# A nanobody interface with a bacterial YcfA family protein

The starting design is a nanobody that lays CDR3 across a helix and adjoining strands of its target, a bacterial YcfA family protein, with CDR1 and CDR2 alongside.

Target: MQRDKSKVEKGLLTKGFRVNENDHHYFIYYTQECKKTTVKTKTSHTKKMKTISDHLLSQMAKQCRLTKSDFLDLIDCPLTQDKYEQILKDRDILK

Starting binder: QVQLVESGGGLVQAGASLRLSCAASGSSLLSGVAQVGWYRQAPGKQRELVAAILAANGNTNYADSVKGRFTISRDRAKNMVYLQMNSLKPEDTAVYYCNFFYFDNDELKNSWGQGTQVTVSS

Numbering runs sequentially along each chain, without an antibody scheme. Binder Phe103 rests on the target's helix around Lys10 and Leu13, while binder Gln35 and Phe101 cover the target's stretch from Arg18 to Glu21. All structures and binding effects here are computed, and none has been tested experimentally. Each mutant is compared with its parent, the best design so far.

## The CDR loops against the helix and strands

Problem: Should I prioritize Thr60Phe, Asn61Lys and Phe101Ser together?

Solution: No, predicted binding falls sharply, and no reliable pose emerges. In the parent, Asn61 hydrogen-bonds to target Arg18, which Thr60 only grazes, and Phe101 covers target Val19, Asn20 and Glu21. Lysine may repel the arginine, and serine offers little packing surface.

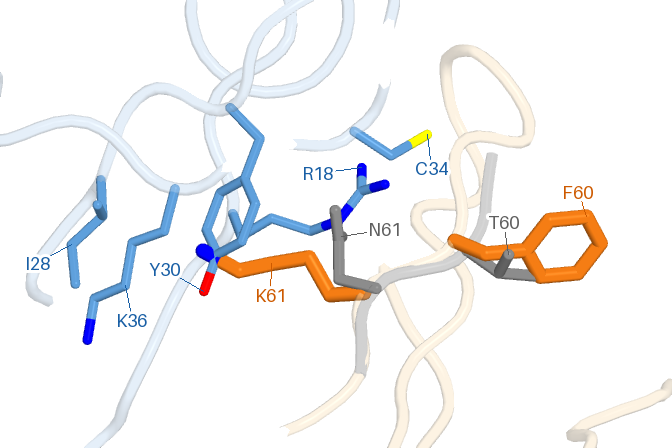
Asn61Lys and Thr60Phe are laid onto the parent's pose near target Arg18, Tyr30 and Cys34, with old side chains gray, new ones orange and target residues blue. Here and below, any dashes link polar atoms that lie close in one sampled model; only those that persist from model to model count as bonds in the text.

Problem: I plan to introduce Thr60Ala, Phe103His, Asp106Gly and Glu107Asp. What happens?

Solution: Predicted binding drops steeply, leaving the pose uncertain. The parent's Phe103 lies along the target helix, and its Asp106 pairs with target Lys10. A more polar ring and a lost charge plausibly matter more than shortening binder residues 60 and 107.

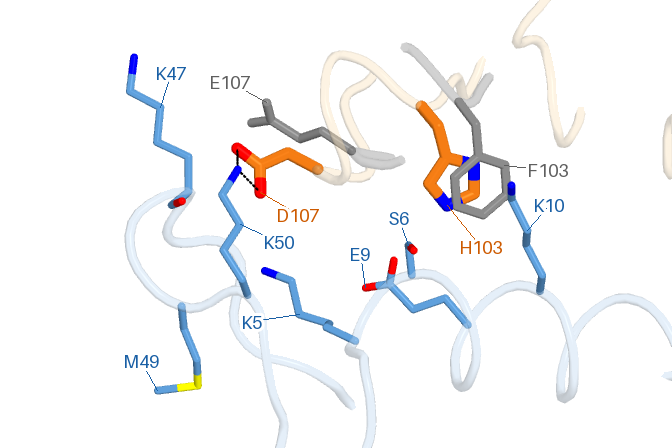
Phe103His and Glu107Asp appear with target Ser6, Glu9, Lys10 and Lys47.

Problem: Is the Ala34Met, Phe101Leu mutant a better binder than the parent?

Solution: Yes, it is predicted to be better and becomes the parent. In CDR1, Ala34 hardly reaches target Leu13, whereas methionine packs against it and Lys10. In CDR3, Leu101 keeps target Val19 and trades Asn20 and Glu21 for Leu13. The pose shifts: binder Gln35 moves its hydrogen bonding from the backbone of target Val19 to that of Leu13 and Phe17, and binder Tyr39 releases target Asn20. The pair probably buries the hydrophobic Leu13 better.

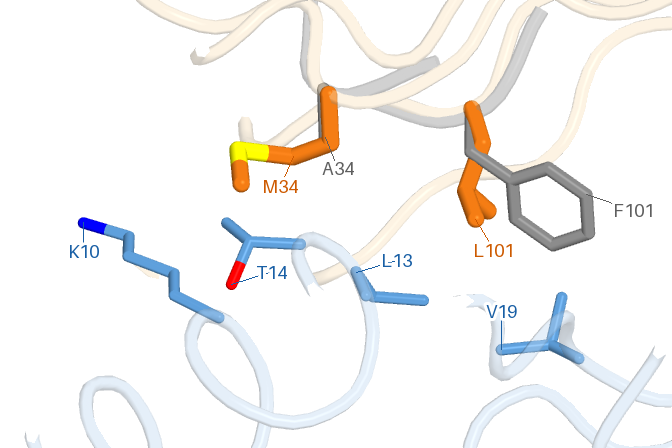
Phe101Leu and Ala34Met appear near target Lys10, Leu13 and Val19, with the old binder laid onto the new pose.

Problem: Does binding survive Asn61Leu and Leu108Ile intact?

Solution: No, it is predicted to weaken greatly, with no dependable pose. The parent's Asn61 now meets target Gln32, and its Leu108 touches target Leu13, Val19 and Phe27. Leucine may suit the polar glutamine poorly, but the two mutations cannot be separated here.

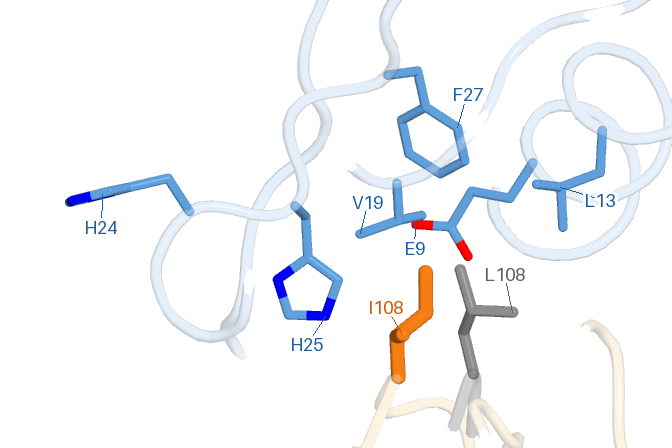
Leu108Ile is shown among target Leu13, Val19, His24 and Phe27.

## Around target Leu13, Arg18 and Val19

Problem: Should I prioritize Gln35Tyr with Phe103Asp?

Solution: No, predicted binding falls, and the nanobody sits differently. Binder Gln35 bonds to target Arg18 and nearby backbone, while Tyr35 instead meets target Arg91. Binder Asp103 leaves the phenylalanine's helix site for a salt bridge with target Lys62. Losing both the amide and the hydrophobic ring probably unseats the original pose.

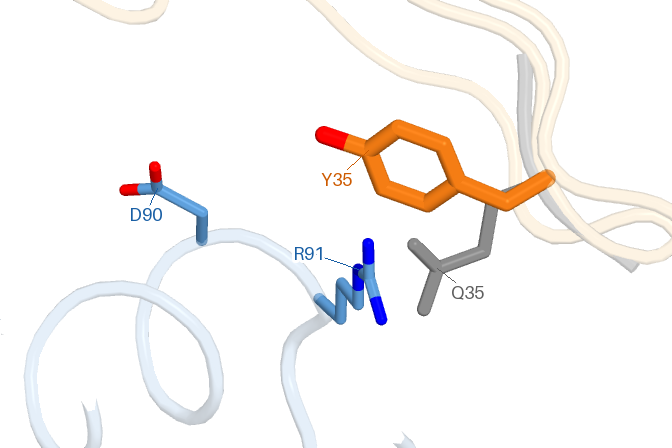
Gln35Tyr appears near target Asp90 and Arg91, with the old binder laid onto the new pose.

Problem: What happens if I introduce Gly37Asn, Leu54Pro and Asn110Ser?

Solution: Predicted binding decreases. Binder Asn37 gains a hydrogen bond to target Arg18, Ser110 swaps packing on target Val19 and His24 for a bond to Glu21, and position 54 remains marginal. Other contacts rearrange, with binder Leu49 leaving target Tyr30. The new polar bonds may not repay the lost packing.

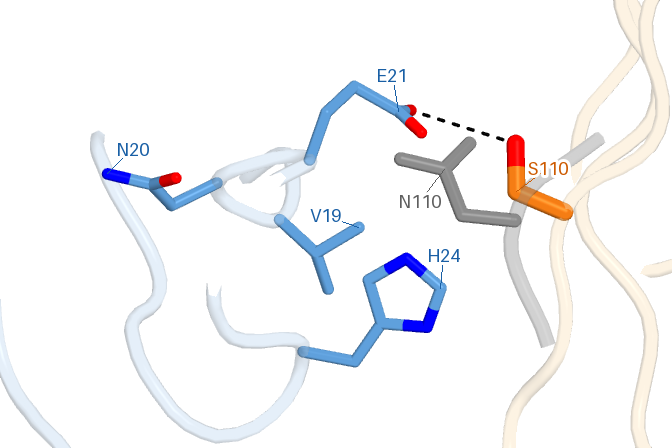
Asn110Ser is drawn beside target Val19, Glu21 and His24.

Problem: Does the Asn61Asp, Phe103Leu, Leu108Val mutant bind better than the parent?

Solution: No, it is predicted to be far poorer and cannot be placed reliably. Binder Phe103 and Leu108 both touch target Leu13, so shrinking them may leave it underpacked. Asp61 also adds a charge where asparagine meets target Gln32.

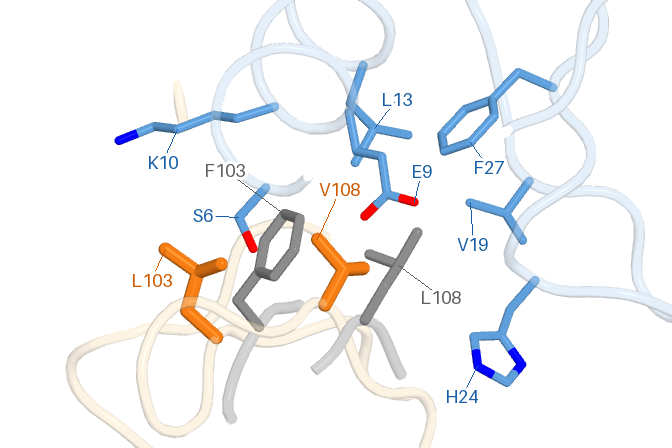
Leu108Val and Phe103Leu appear with target Lys10, Leu13, Val19 and Phe27.

Problem: Does binding survive Met34Ser, Leu101Phe, Lys109Ser and Asn110Arg?

Solution: No, modelled binding weakens severely, and the pose is unresolved. Serine cannot match Met34's reach toward target Lys10 and Leu13, while bulkier binder residues at 101 and 110 may crowd target Val19. Binder Lys109, which only brushes target His24, has little contact to lose.

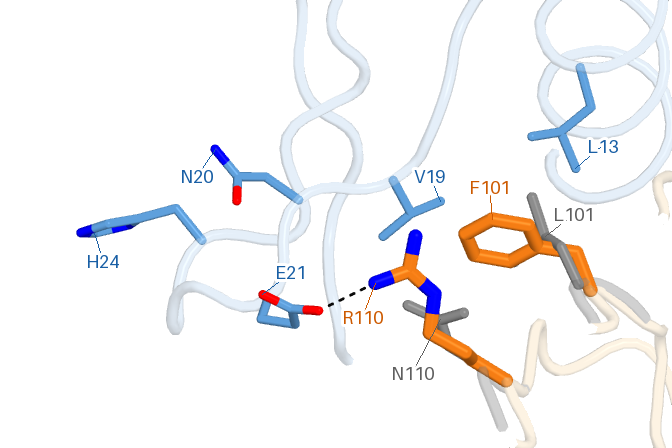
Asn110Arg and Leu101Phe are shown near target Leu13, Val19 and His24.

Problem: Should I prioritize Leu101Tyr, Phe103Tyr and Asn110Lys?

Solution: No, expected binding falls a long way, without a trustworthy pose. The parent's Leu101 and Phe103 both cover target Leu13, where tyrosine hydroxyls could be costly to bury. Lys110 would also bring a charge toward the target's nonpolar Val19.

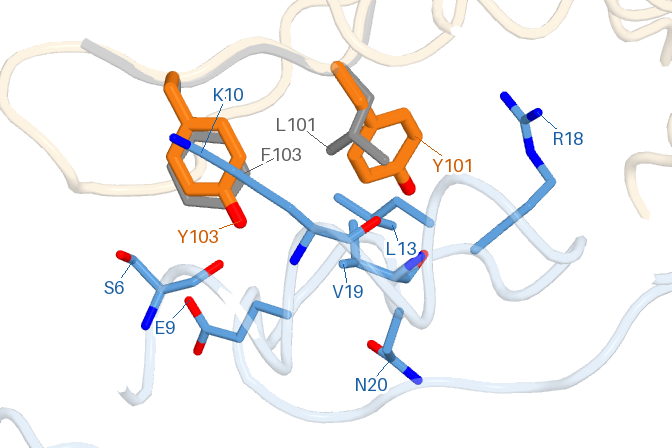
Phe103Tyr and Leu101Tyr are laid onto the parent's pose beside target Lys10, Leu13 and Val19.

Problem: I plan to combine Gln35His, Ala56Gln, Asn99Ile and Phe103Tyr. What happens?

Solution: Predicted binding decreases greatly, and no clear pose forms. Isoleucine cannot reproduce binder Asn99's side-chain hydrogen bonding with target Arg18, and histidine may miss Gln35's backbone partners. The other mutations enlarge residues resting on the target helix, at Thr14 and Leu13, so any of the four could contribute.

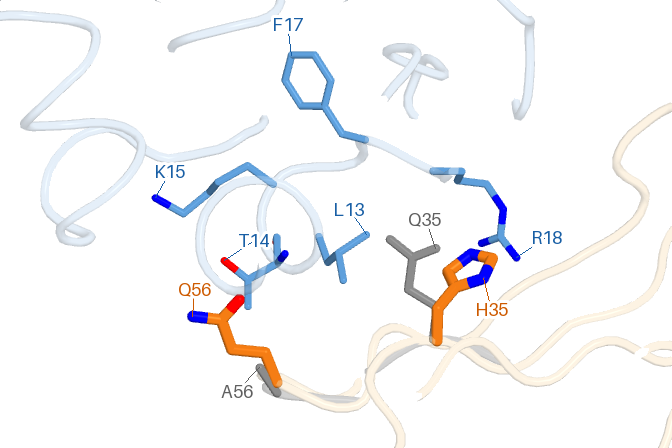
Gln35His and Ala56Gln are laid onto the parent's pose near target Leu13, Thr14, Phe17 and Arg18.

## Along CDR3 and its neighbouring loops

Problem: Is the Asn99Gly, Glu107Asp version better than the parent?

Solution: No, it is a much poorer binder in the prediction. Asp107 keeps the glutamate's salt bridge to target Lys47, but Gly99 loses the bond to target Arg18. Despite some new packing elsewhere, binder Gln35 also loses its bonds to the target backbone. This suggests, without proving, that Asn99 helps hold the polar network together.

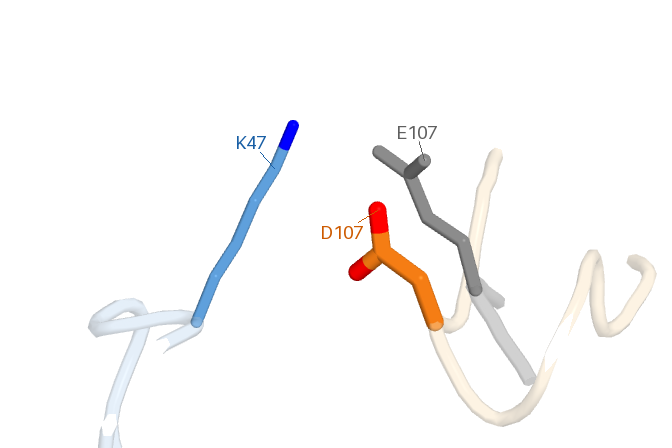
Glu107Asp is drawn with target Lys47.

Problem: Does binding survive Met34Tyr, Leu101Tyr and Glu107Asp intact?

Solution: No, computed binding weakens sharply, with no settled pose. Binder Met34 and Leu101 fit around target Leu13, where two rigid rings may be too bulky. Asp107 seems a less likely cause, since it can still reach target Lys47 in the previous mutant.

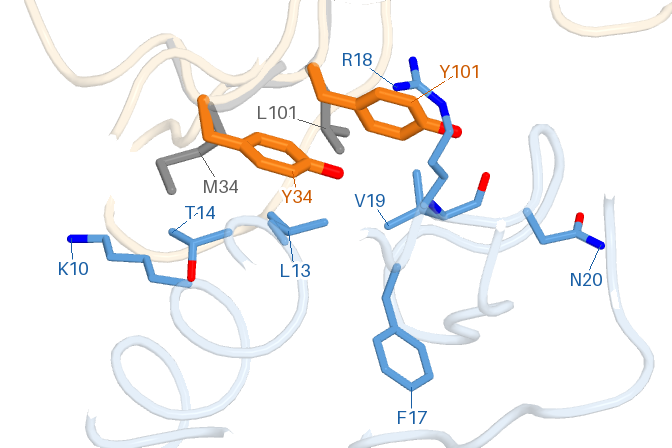
Met34Tyr and Leu101Tyr are laid onto the parent's pose near target Lys10, Leu13 and Val19.

Problem: Should I prioritize Leu108Ile, Lys109Glu and Asn110Leu?

Solution: Yes, predicted binding rises greatly, and this mutant becomes the parent. Ile108 keeps target Leu13, Val19 and Phe27, adds Glu9 and His24, and makes a backbone hydrogen bond with His24. Leu110 retains target Val19 and His24 and adds Glu21. Glu109 stays peripheral. Fuller nonpolar packing probably outweighs the loss of binder Glu107's salt bridge and of Gln35's packing on target Leu13, though no single mutation can claim the gain. Since Ile108 fits here, suspicion in the earlier Asn61Leu, Leu108Ile mutant shifts toward position 61 or the different neighbours.

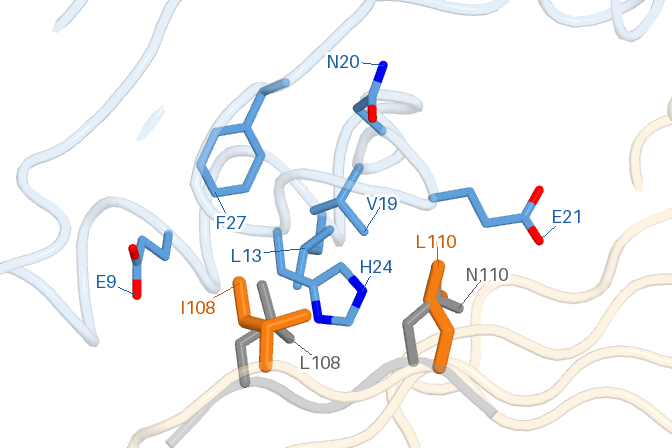
Leu108Ile and Asn110Leu appear among target Leu13, Val19, Glu21, His24 and Phe27.

Problem: What happens if I introduce Ile108Lys and Leu110Val?

Solution: Predicted binding plunges, and the placement becomes unreliable. Lysine puts a charge where isoleucine meets the target's hydrophobic Leu13, Val19 and Phe27, which is probably costly. Valine may also fall short of leucine's reach across target Val19, Glu21 and His24.

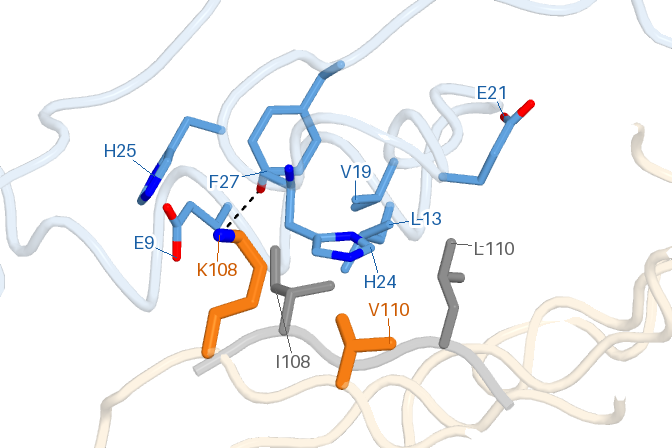
Ile108Lys and Leu110Val are shown with target Leu13, Val19, Glu21 and Phe27.

Problem: Is the Glu107Pro, Leu110Ile mutant better than the parent?

Solution: No, it is predicted to be far poorer, with no convincing pose. Proline replaces a residue lying against target Lys47 and may distort the backbone just before binder Ile108. Isoleucine at 110 branches closer to the backbone than leucine and could fit target Val19 less well.

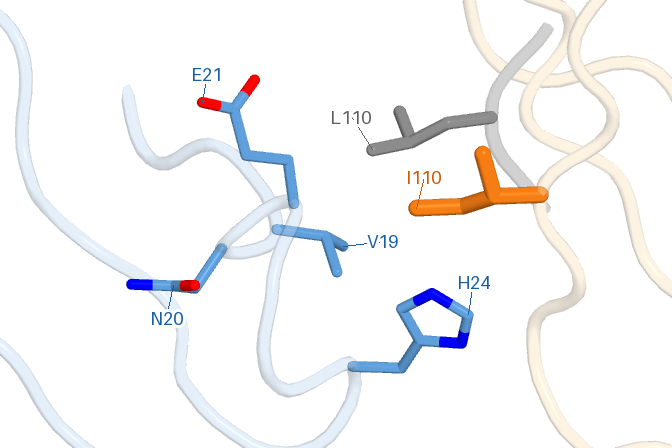
Leu110Ile is drawn beside target Val19, Glu21 and His24.

Problem: Does binding survive Asn61Thr and Leu110Arg?

Solution: No, modelled binding weakens greatly, leaving the pose in doubt. Arginine could in principle pair with target Glu21, but it replaces a leucine suited to target Val19. Threonine may separately disturb the binder's contact with target Gln32.

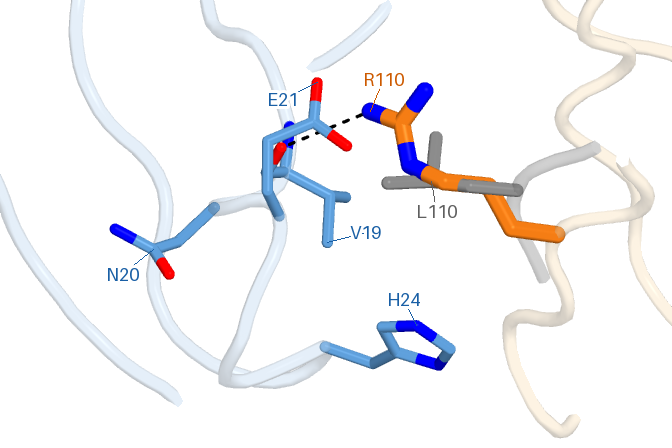
Leu110Arg appears near target Val19, Glu21 and His24.

Problem: Should I prioritize Leu29Ala, Gly32Asn, Leu54Ile and Ala55Val?

Solution: Yes, predicted binding rises, and all four are kept. In CDR2, Ile54 packs against target Thr14, which leucine only skims. Binder positions 29, 32 and 55 make no steady contact before or after, while Gln35 loses packing on target Arg18 and Leu101 on target Val19. The contacts do not fully explain the gain.

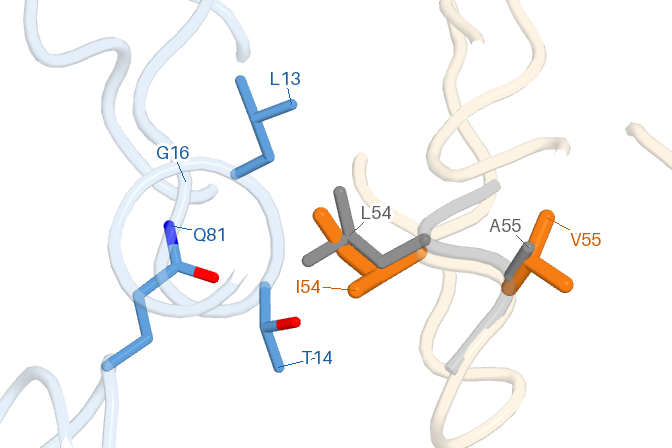
Leu54Ile and Ala55Val are shown with target Leu13, Thr14, Gly16 and Gln81.

## The whole interface

This last mutant is the best design overall, with a confidently modelled interface and far better predicted binding than the start. It carries Leu29Ala, Gly32Asn, Ala34Met, Leu54Ile, Ala55Val, Phe101Leu, Leu108Ile, Lys109Glu and Asn110Leu.

Final binder: QVQLVESGGGLVQAGASLRLSCAASGSSALSNVMQVGWYRQAPGKQRELVAAIIVANGNTNYADSVKGRFTISRDRAKNMVYLQMNSLKPEDTAVYYCNFLYFDNDEIELSWGQGTQVTVSS

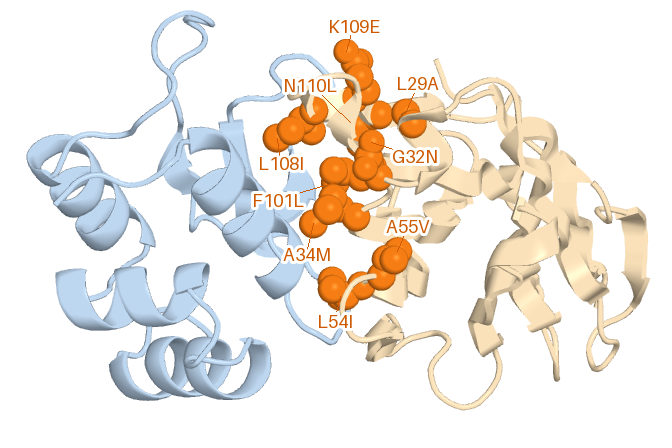
The final complex shows the target in pale blue and the binder in pale orange, with side chains that differ from the start as orange spheres.

The predictions favor close nonpolar cover for the target's Leu13, Val19 and Phe27. Binder Met34, Leu101, Phe103 and Ile108 surround target Leu13, while Ile108 and Leu110 cover target Val19. Aliphatic side chains appear to suit 34, 101, 108 and 110, and an unsubstituted aromatic ring suits 103. Binder Ile54 extends the cover to target Thr14.

Beside this patch, the predictions favor neutral amides on the binder: Gln35 for the target's backbone and Arg18, Asn99 for that same arginine, and Asn61 against target Gln32. The framework adds salt bridges from Arg47 to target Glu21 and from Lys67 to target Glu33.

The predictions disfavor combinations that put tyrosines around target Leu13, shrink the binder's hydrophobic contacts, place positive charges at 108 or 110, or replace those amides. Because every mutant changes several residues, each positional preference remains an inference.